Interviewer: The target is the autoproteolytic subunit of translesion error-prone DNA polymerase V from a Dadabacteria bacterium: MRVSEIGVLDPSYNISLPLAKVRIPCGTGFPSPADDYLEERLDLNKLLIKHPAATYYARAEGDSMTGAGIFPGDILIVDKAIDEIRDRVIVAWLNGEFLVKRYYIDNRLGKVYLVSENPKYYPQEITPEMDFMIWGVVTYNIHKL

The starting binder is an antibody Fv, numbered sequentially along each chain: VH: EVQLQESGPSLVKPSQTLSLTCSVTGDLIRHEPWSWIRKFPGNKLEYMGYIRSKTKAFYHPSLKSRISITRDTSKNQHYLQLSSVTTEDTATYYCANYNLKYWGEGTLVTVSA VL: DIVLTQSPATLSVTPGDSVSLSCRASQSVGTELHWYQQKSHESPRLLIKYVDILRSGIPSRFSGSGSGTDFTLSINSVETEDFGMYFCQQSLSQLYTFGGGTKLEIK

Folding the sequences together gives this model.
């Protein structure tokens, strides 16, 4: 999966939205909205941007990460301050391109792989000849329905 | 558990080439960019540059004509060469990873006749 | 080059005091500013990345603030192990630069 766009987020722009807590009854009807269900407010910037100084967006292209729930055209929230990268979905620079993959270390073989979340694609081993850098960890995706 | 250790001569004569080795142990660091930094007498820190692949390096512009950073991933080692040294190159030399989270212990290199 | 100017050059305090160290950039670095501690005979140690994110294992008495060109490292109730040099560093450019340092010493 490739990245078609990278940009900065504006954390100073805040919009609080009602968060409804809904208990779905077994077997009958939808719960109706009521004042009791609108107890919280959600600011999406505060939800999505844990480290404003280090958080960017990227736009995904291709289908190699659909098994992780990331689809073509999704907006990815990318955090450069996260140090724990093992088994995380990352944005990486590889041989002239920004890619979205899962970072996997095979400790038995001492090898690093960029893994697709789609059975149509094979893992990419990272070798010393490759121009490789980890740019950031993907924390969320925004998928338009 | 990443550990870095600099090694090389502690005394170098003017006009010679300073050569240092960074030996790295711990988890899979051979795929990450690695940096060299030096600290002059008087506590001035200078970022010298990094290596990120066999052919991709960045160097401080003032050092570009004299510096080479290379690596041997089979040995998990990174190398600094600084040619045509003067007494102004006397410093403690450190290796570090790209985001400067892991540092070596540092090695003092004195340039004198 | 992006020049980082730290002040004061030396700060003499008694353990238990609270202090603030300043770092000023010659141009905006946004939030690409990081803080290091270097004790005598030790290597620099990353304390805070991206202005205000403490490295795991760093005591909560350390905190950072600022943006753009003006940044502050604060130490609430200085302890004896805190004495040493403090450096700021910018990563906006791949040519990283460091401040001149602030020496925190016992009064």
């Amino acid at each position: 999966m490739r990245v078609s766009e990278i940009g900065v987020l504006d954390p100073s722009y805040n919009i609080s939205l009602p968060l409804a807590k809904v208990r779905i009854p077994c077997g009958t009807g939808f719960p109706s909205p009521a004042d009791d269900y609108l107890e919280e407010r959600l600011d999406l910037n505060k939800l999505l941007i844990k480290h404003p100084a280090a958080t960017y967006y990227a736009r995904a292209e291709g289908d190699s990460m659909t098994g992780a729930g990331i689809f073509p055209g999704d907006i990815l929230i990318v955090d450069k301050a996260i140090d724990e990268i093992r088994d995380r979905v990352i944005v990486a620079w590889l041989n002239g391109e920004f890619l979205v993959k899962r970072y996997y270390i095979d400790n038995r073989l001492g090898k690093v792989y960029l893994v697709s979340e789609n059975p149509k694609y094979y893992p990419q081993e990272i070798t010393p000849e490759m121009d490789f850098m980890i740019w950031g960890v993907v924390t969320y995706n925004i998928h338009k329905l | 558990e990443v550990q870095l250790q600099e090694s090389g001569p502690s005394l170098v004569k003017p006009s010679q080439t300073l050569s240092l080795t960074c030996s790295v142990t711990g988890d899979l660091i051979r795929h990450e960019p690695w940096s060299w930094i030096r600290k002059f007498p008087g506590n001035k820190l200078e970022y010298m540059g990094y290596i990120r692949s066999k052919t991709k390096a960045f160097y401080h512009p003032s050092l570009k004509s004299r510096i080479s950073i290379t690596r041997d991933t089979s040995k998990n080692q990174h190398y600094l060469q600084l040619s045509s040294v003067t007494t102004e190159d006397t410093a403690t030399y450190y290796c570090a990873n790209y985001n400067l989270k892991y540092w070596g212990e540092g090695t003092l290199v004195t340039v004198s006749a | 080059d992006i020049v980082l100017t730290q002040s004061p050059a030396t700060l003499s305090v008694t353990p238990g005091d609270s202090v603030s160290l300043s770092c000023r950039a010659s141009q905006s670095v946004g939030t690409e500013l990081h803080w290091y501690q270097q004790k005598s005979h030790e290597s620099p140690r990353l304390l805070i990345k991206y202005v205000d994110i403490l490295r795991s294992g760093i005591p909560s008495r350390f905190s950072g603030s600022g943006s753009g060109t003006d940044f502050t490292l604060s130490i609430n109730s200085v302890e004896t192990e805190d004495f040493g040099m403090y450096f700021c560093q910018q990563s906006l450019s791949q040519l990283y630069t460091f401040g001149g340092g602030t020496k925190l010493e016992i009064k």

How does it sit?

Designer: All structures and outcomes here are computed predictions, not measurements. The heavy chain covers a largely nonpolar patch including target Val112, Ile126 and Met133, and forms salt bridges to target Glu129, Asp131 and Asp83. The light chain lies against target His51, Ala53, Ala54, Lys80 and Ala81.

Interviewer: What happens with heavy Ser53Lys and light Tyr50Val?

Designer: The pair is expected to hurt badly, leaving no reliable pose. Ser53, in CDR-H2, only grazes the target's Pro128 loop, while Tyr50, in CDR-L2, rests on target Ala53, Ala54, Lys80 and Ala81. Lysine may crowd the loop, or valine may be too short to replace the ring.

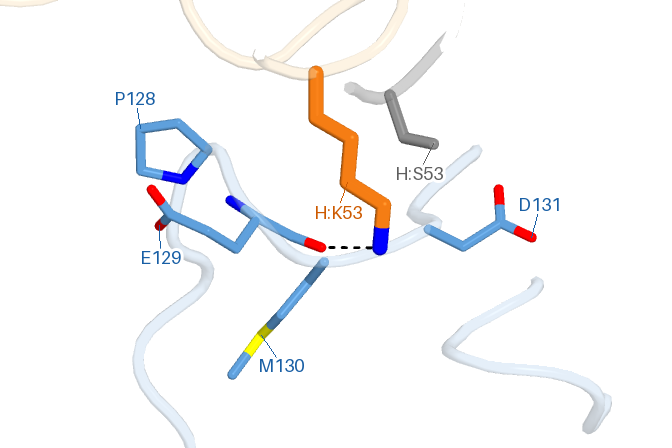
Heavy Ser53Lys near target Pro128 to Asp131, with the old side chain gray, the new one orange and the target blue. Only one of the repeated predictions is pictured each time, with dashes for its possible hydrogen bonds; only those that persist from model to model count as bonds in the text.

Interviewer: And heavy Arg52His with light Ile53Thr?

Designer: They too are expected to hurt severely, and the binding mode becomes uncertain. Arg52 pairs with target Asp131 and leans on Met133; Ile53 touches target His51. Histidine is shorter and mostly uncharged, and threonine is more polar, so either contact could suffer.

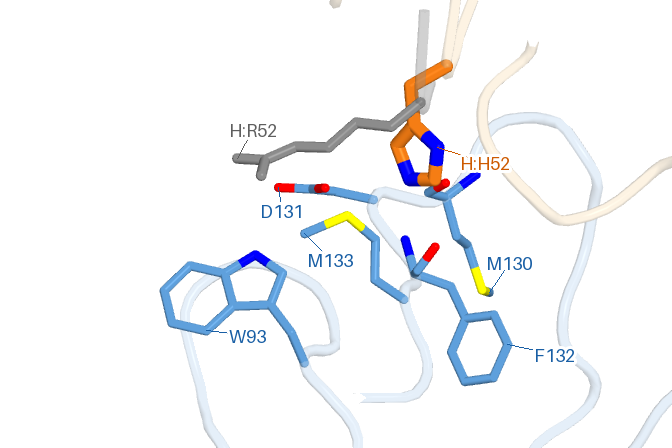
Heavy Arg52His near target Trp93, Asp131 and Met133.

Interviewer: What about light Tyr50Ile alone?

Designer: It is expected to hurt, plainly though less drastically. Isoleucine keeps target Ala53, Ala54 and Ala81 but loses Lys80. Being nonpolar seems insufficient; tyrosine's reach probably matters.

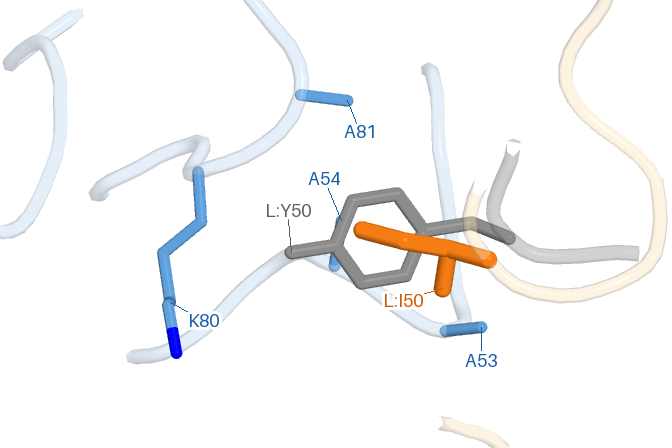
Light Tyr50Ile with target Ala53, Ala54, Lys80 and Ala81.

Interviewer: This round combines heavy Lys101Arg and light Ile53Arg.

Designer: That is expected to hurt greatly, with no dependable placement. Lys101, in CDR-H3, bridges to target Asp83, and arginine would keep the charge in a different shape. At light 53, a long charged chain replaces a compact nonpolar one against target His51. Their effects can't be separated.

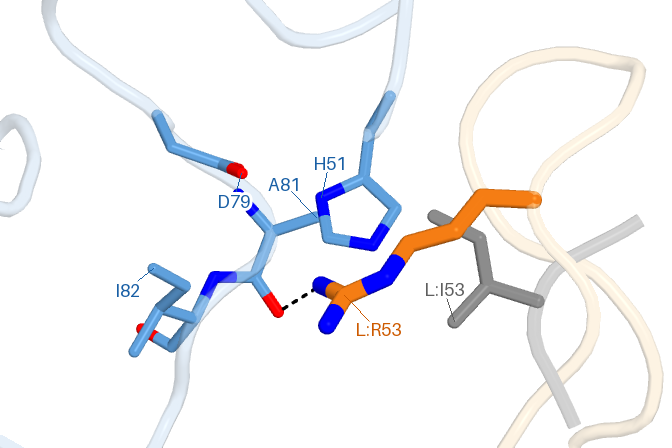
Light Ile53Arg near target His51, Asp79, Ala81 and Ile82.

Interviewer: How does heavy Leu28Glu fare?

Designer: By itself it is expected to hurt badly, and no convincing pose remains. Leu28, in CDR-H1, lies against target Ile105. A carboxylate there would presumably give up water without gaining a partner.

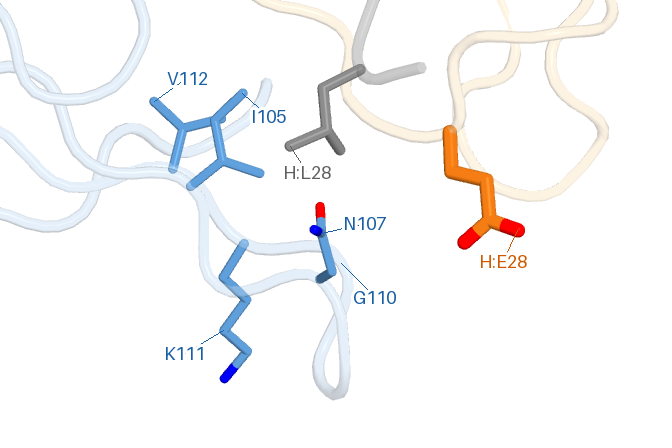
Heavy Leu28Glu near target Ile105, Gly110, Lys111 and Val112.

Interviewer: What of heavy Arg30Ile with light Tyr96Phe?

Designer: These are expected to help, and both enter the baseline. Arg30 hardly reaches target Gly110, whereas isoleucine nestles against target Val112, Ile126, Thr127 and Pro128. Heavy His31 gives up the first three for target Tyr103, and heavy framework Arg71 gains a hydrogen bond to the Pro128 backbone. Light 96 has no lasting contact either way. The nonpolar fit at 30 is a plausible explanation, though this round doesn't isolate it.

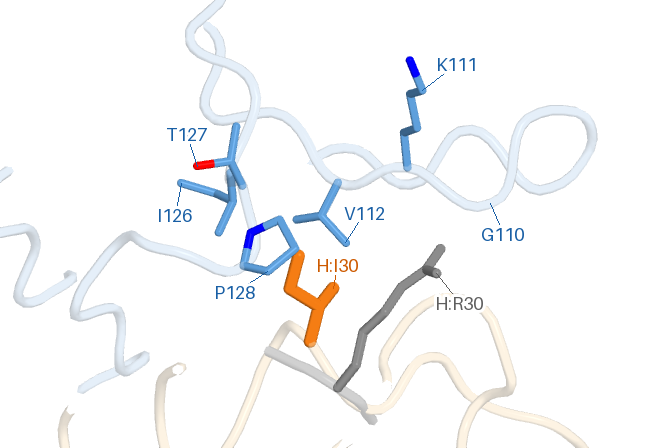
Heavy Arg30Ile with target Val112, Ile126, Thr127 and Pro128.

Interviewer: And light Tyr50His on that baseline?

Designer: It is expected to hurt considerably. Histidine keeps target Ala54 but loses Lys80 and Ala81, and heavy Lys56 slips off target Asp131. A smaller, more polar ring apparently can't cover the same surface.

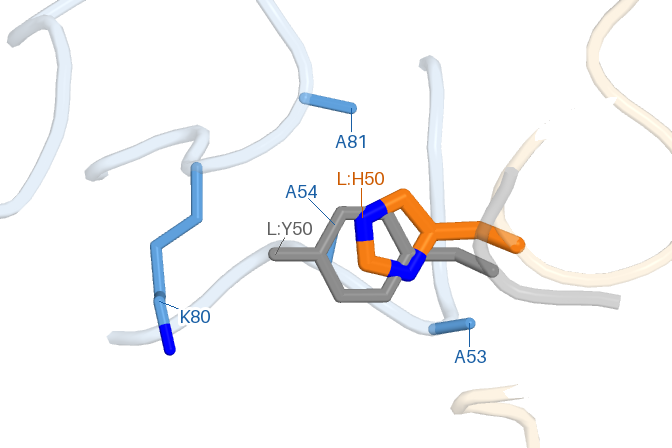
Light Tyr50His with target Ala53, Ala54, Lys80 and Ala81.

Interviewer: Take heavy Ser53Val with light Thr31Leu.

Designer: Together they are expected to hurt severely, leaving the pose unresolved. Thr31, in CDR-L1, hydrogen-bonds to the backbone of target Ala53, which leucine's side chain cannot do. Valine also adds bulk where serine skims the Pro128 loop. Either could be responsible.

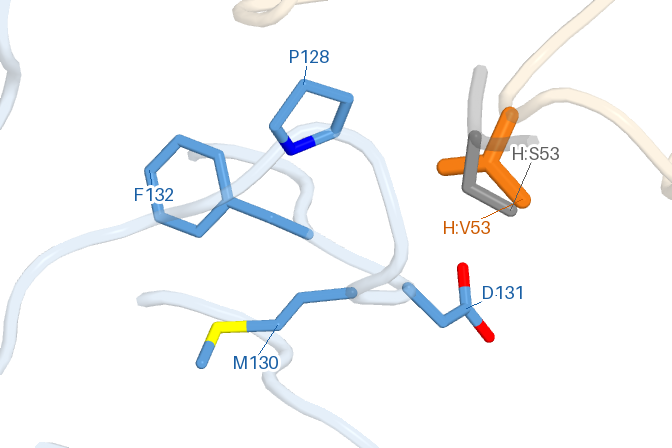
Heavy Ser53Val near target Pro128, Met130, Asp131 and Phe132.

Interviewer: What does heavy His31Ser do?

Designer: It is expected to help, and is carried forward. Histidine presses on target Tyr103, while serine merely brushes Tyr103, Phe132 and Ile134. Added contact doesn't explain the gain; perhaps a small residue lets neighbouring Ile30 settle more comfortably.

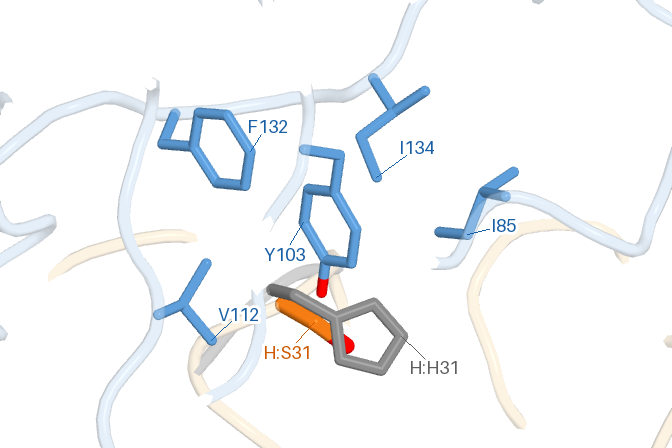
Heavy His31Ser near target Tyr103, Phe132 and Ile134.

Interviewer: And heavy Ile30Thr?

Designer: That replacement is expected to hurt a great deal. Threonine holds target Pro128 but loses Val112, Ile126 and Thr127. It is branched like isoleucine, yet shorter and polar, which suggests this patch needs nonpolar bulk.

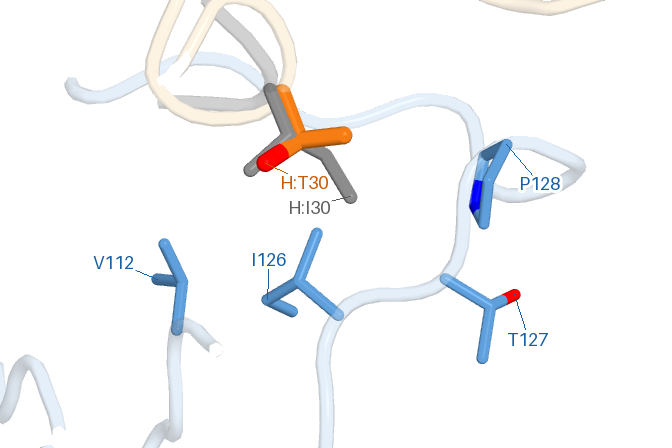
Heavy Ile30Thr with target Val112, Ile126, Thr127 and Pro128.

Interviewer: How about heavy Arg52Lys with light Ile53Val?

Designer: Little difference is expected, so the baseline stays. Lysine preserves the bridge to target Asp131 and the contact with Met133. Valine keeps target His51 and adds Ala81, while heavy Lys54 picks up target Pro128. Both replacements conserve their chemistry, which may be why the pair is tolerated.

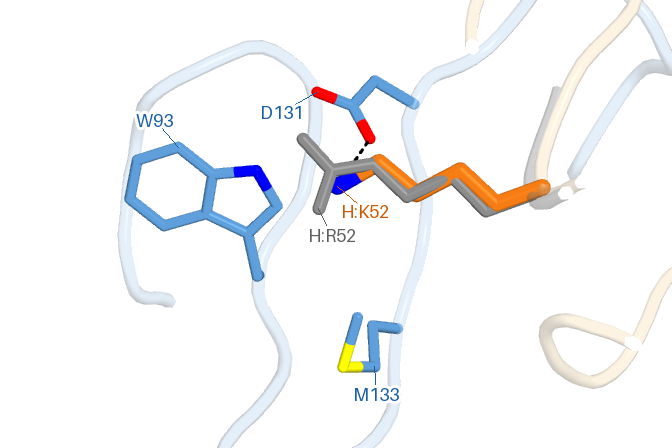
Heavy Arg52Lys with target Trp93, Asp131 and Met133.

Interviewer: What happens with heavy Ile30Asp?

Designer: It is expected to hurt badly. Aspartate loses target Val112 and only skims Ile126, Thr127, Pro128 and Phe132. As with threonine, a short polar group seems unable to fill isoleucine's place.

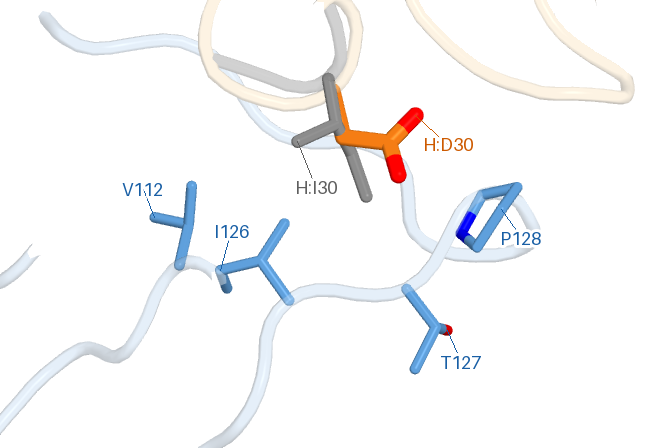
Heavy Ile30Asp with target Val112, Ile126, Thr127 and Pro128.

Interviewer: And heavy Ser31Ile with heavy Ser53Asn?

Designer: The combination is expected to hurt greatly. Both serines touch only lightly, whereas Ile31 contacts target Val112 and Ile126, and Asn53 hydrogen-bonds to the backbone of target Met130. But the pose shifts: heavy Ile30 loses Val112 and Ile126, and heavy Leu28 loses target Gly110. Ile31 may be competing with its neighbour, though Asn53 could also drive the shift.

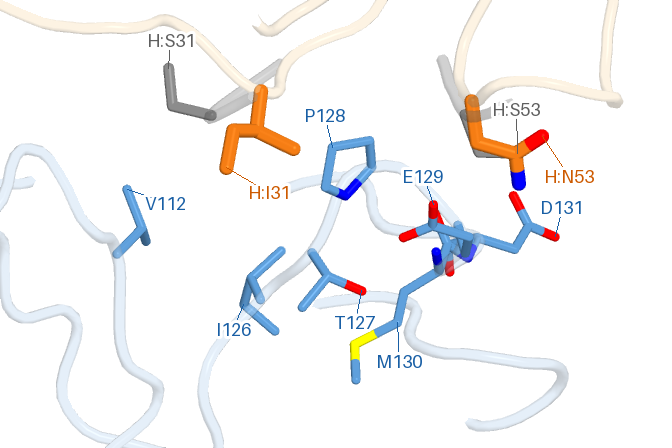
Heavy Ser31Ile and Ser53Asn with target Val112, Ile126 and Met130.

Interviewer: This round has heavy Lys56Asp and light Glu32Lys.

Designer: They are expected to hurt severely, and no trustworthy pose emerges. Lys56 lies against target Asp131, and Glu32 forms a salt bridge with target Lys80. Each reversal would put like charges together, so repulsion at either site is plausible.

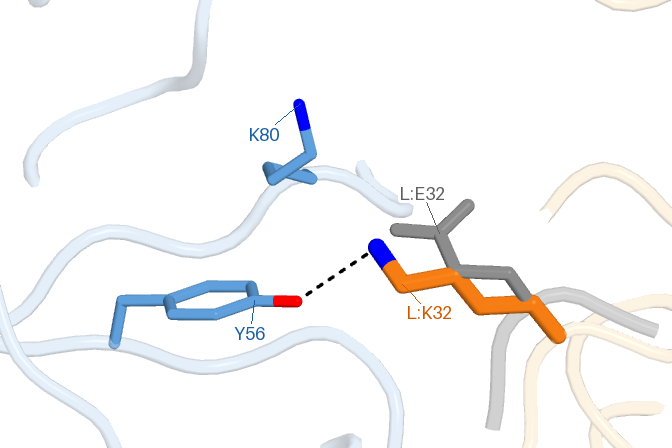
Light Glu32Lys near target Tyr56 and Lys80.

Interviewer: What about heavy Glu32Gln with light Asp52Asn?

Designer: This pair is expected to help, and both join the baseline. Heavy 32 has no persistent target contact before or after, and light 52 just grazes target Ala53 in both forms, so contacts don't explain it. Removing negative charge might suit a site containing several acidic residues.

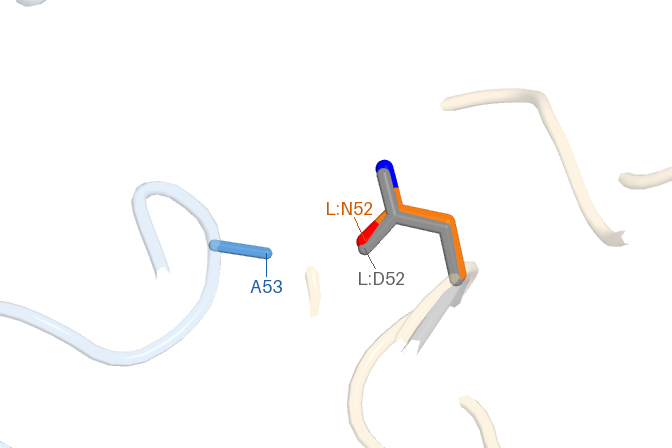
Light Asp52Asn beside target Ala53.

Interviewer: And heavy Lys54Asn with light Leu92Asn?

Designer: The expected effect is about neutral, and neither is kept. Asn54 trades contact with target Glu129 for Pro128, while retaining the backbone-to-backbone hydrogen bond to Pro128, which needs no particular side chain. Light 92 makes no sustained contact either way.

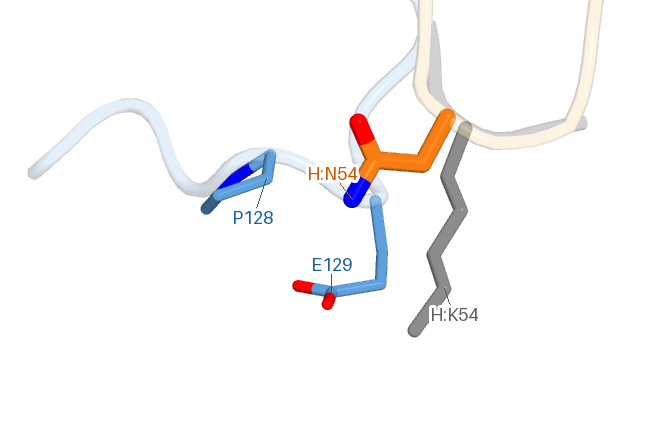
Heavy Lys54Asn with target Pro128 and Glu129.

Interviewer: How does heavy Pro33Leu do?

Designer: It is expected to hurt badly. Leucine still touches target Met133, but heavy Arg52 no longer does. Proline's compact ring may leave room for Arg52 or hold CDR-H1 in shape.

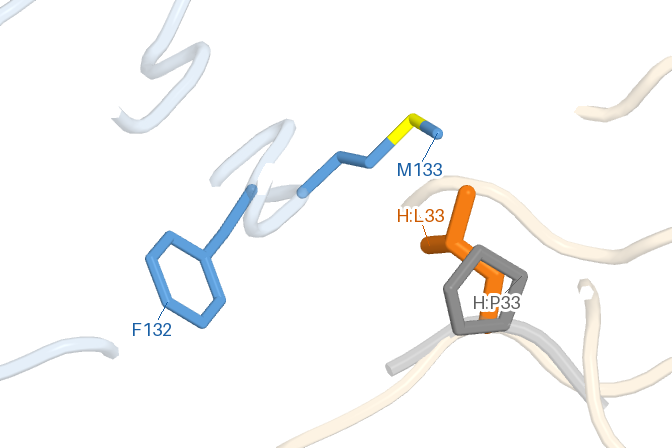
Heavy Pro33Leu with target Phe132 and Met133.

Interviewer: Which design comes out best?

Designer: The one carrying heavy Arg30Ile, His31Ser and Glu32Gln, with light Asp52Asn and Tyr96Phe. It is predicted to be far better than the start, with a confidently modelled interface.

Its sequence is: VH: EVQLQESGPSLVKPSQTLSLTCSVTGDLIISQPWSWIRKFPGNKLEYMGYIRSKTKAFYHPSLKSRISITRDTSKNQHYLQLSSVTTEDTATYYCANYNLKYWGEGTLVTVSA VL: DIVLTQSPATLSVTPGDSVSLSCRASQSVGTELHWYQQKSHESPRLLIKYVNILRSGIPSRFSGSGSGTDFTLSINSVETEDFGMYFCQQSLSQLFTFGGGTKLEIK

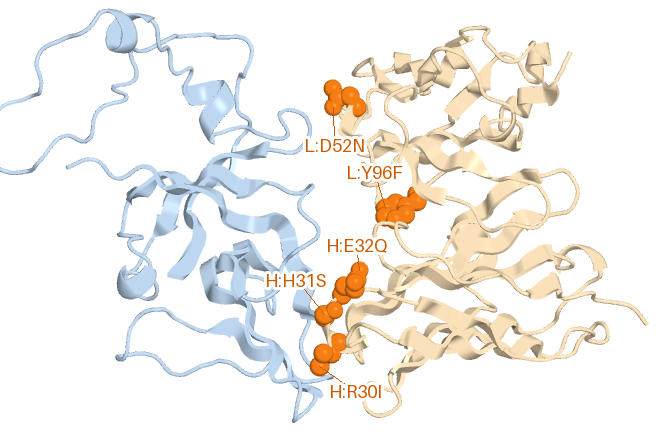
The final complex, with the target pale blue, the binder pale orange and the changed side chains as orange spheres.

Interviewer: So what does this target want from a binder?

Designer: The predictions favor nonpolar residues in CDR-H1: leucine at heavy 28, finally beside target Gly110 and Lys111, and isoleucine at 30 against Val112, Ile126 and Pro128. They favor small serine at heavy 31, proline at 33 against target Met133, and tyrosine at light 50 spanning target Ala54, Lys80 and Ala81.

With less certainty, since the evidence comes from paired replacements, they favor keeping serine at heavy 53, light Thr31's hydrogen bond, a compact nonpolar residue at light 53, and neutral amides at heavy 32 and light 52. The same caution applies to the matched charges: arginine or lysine at heavy 52 and lysine at 56 facing target Asp131, heavy Lys101 facing Asp83, and light Glu32 facing Lys80. The predictions argue against reversing those charges, placing acidic residues at heavy 28 or 30, shrinking heavy Ile30 or light Tyr50, and adding bulk that displaces a well-placed neighbour.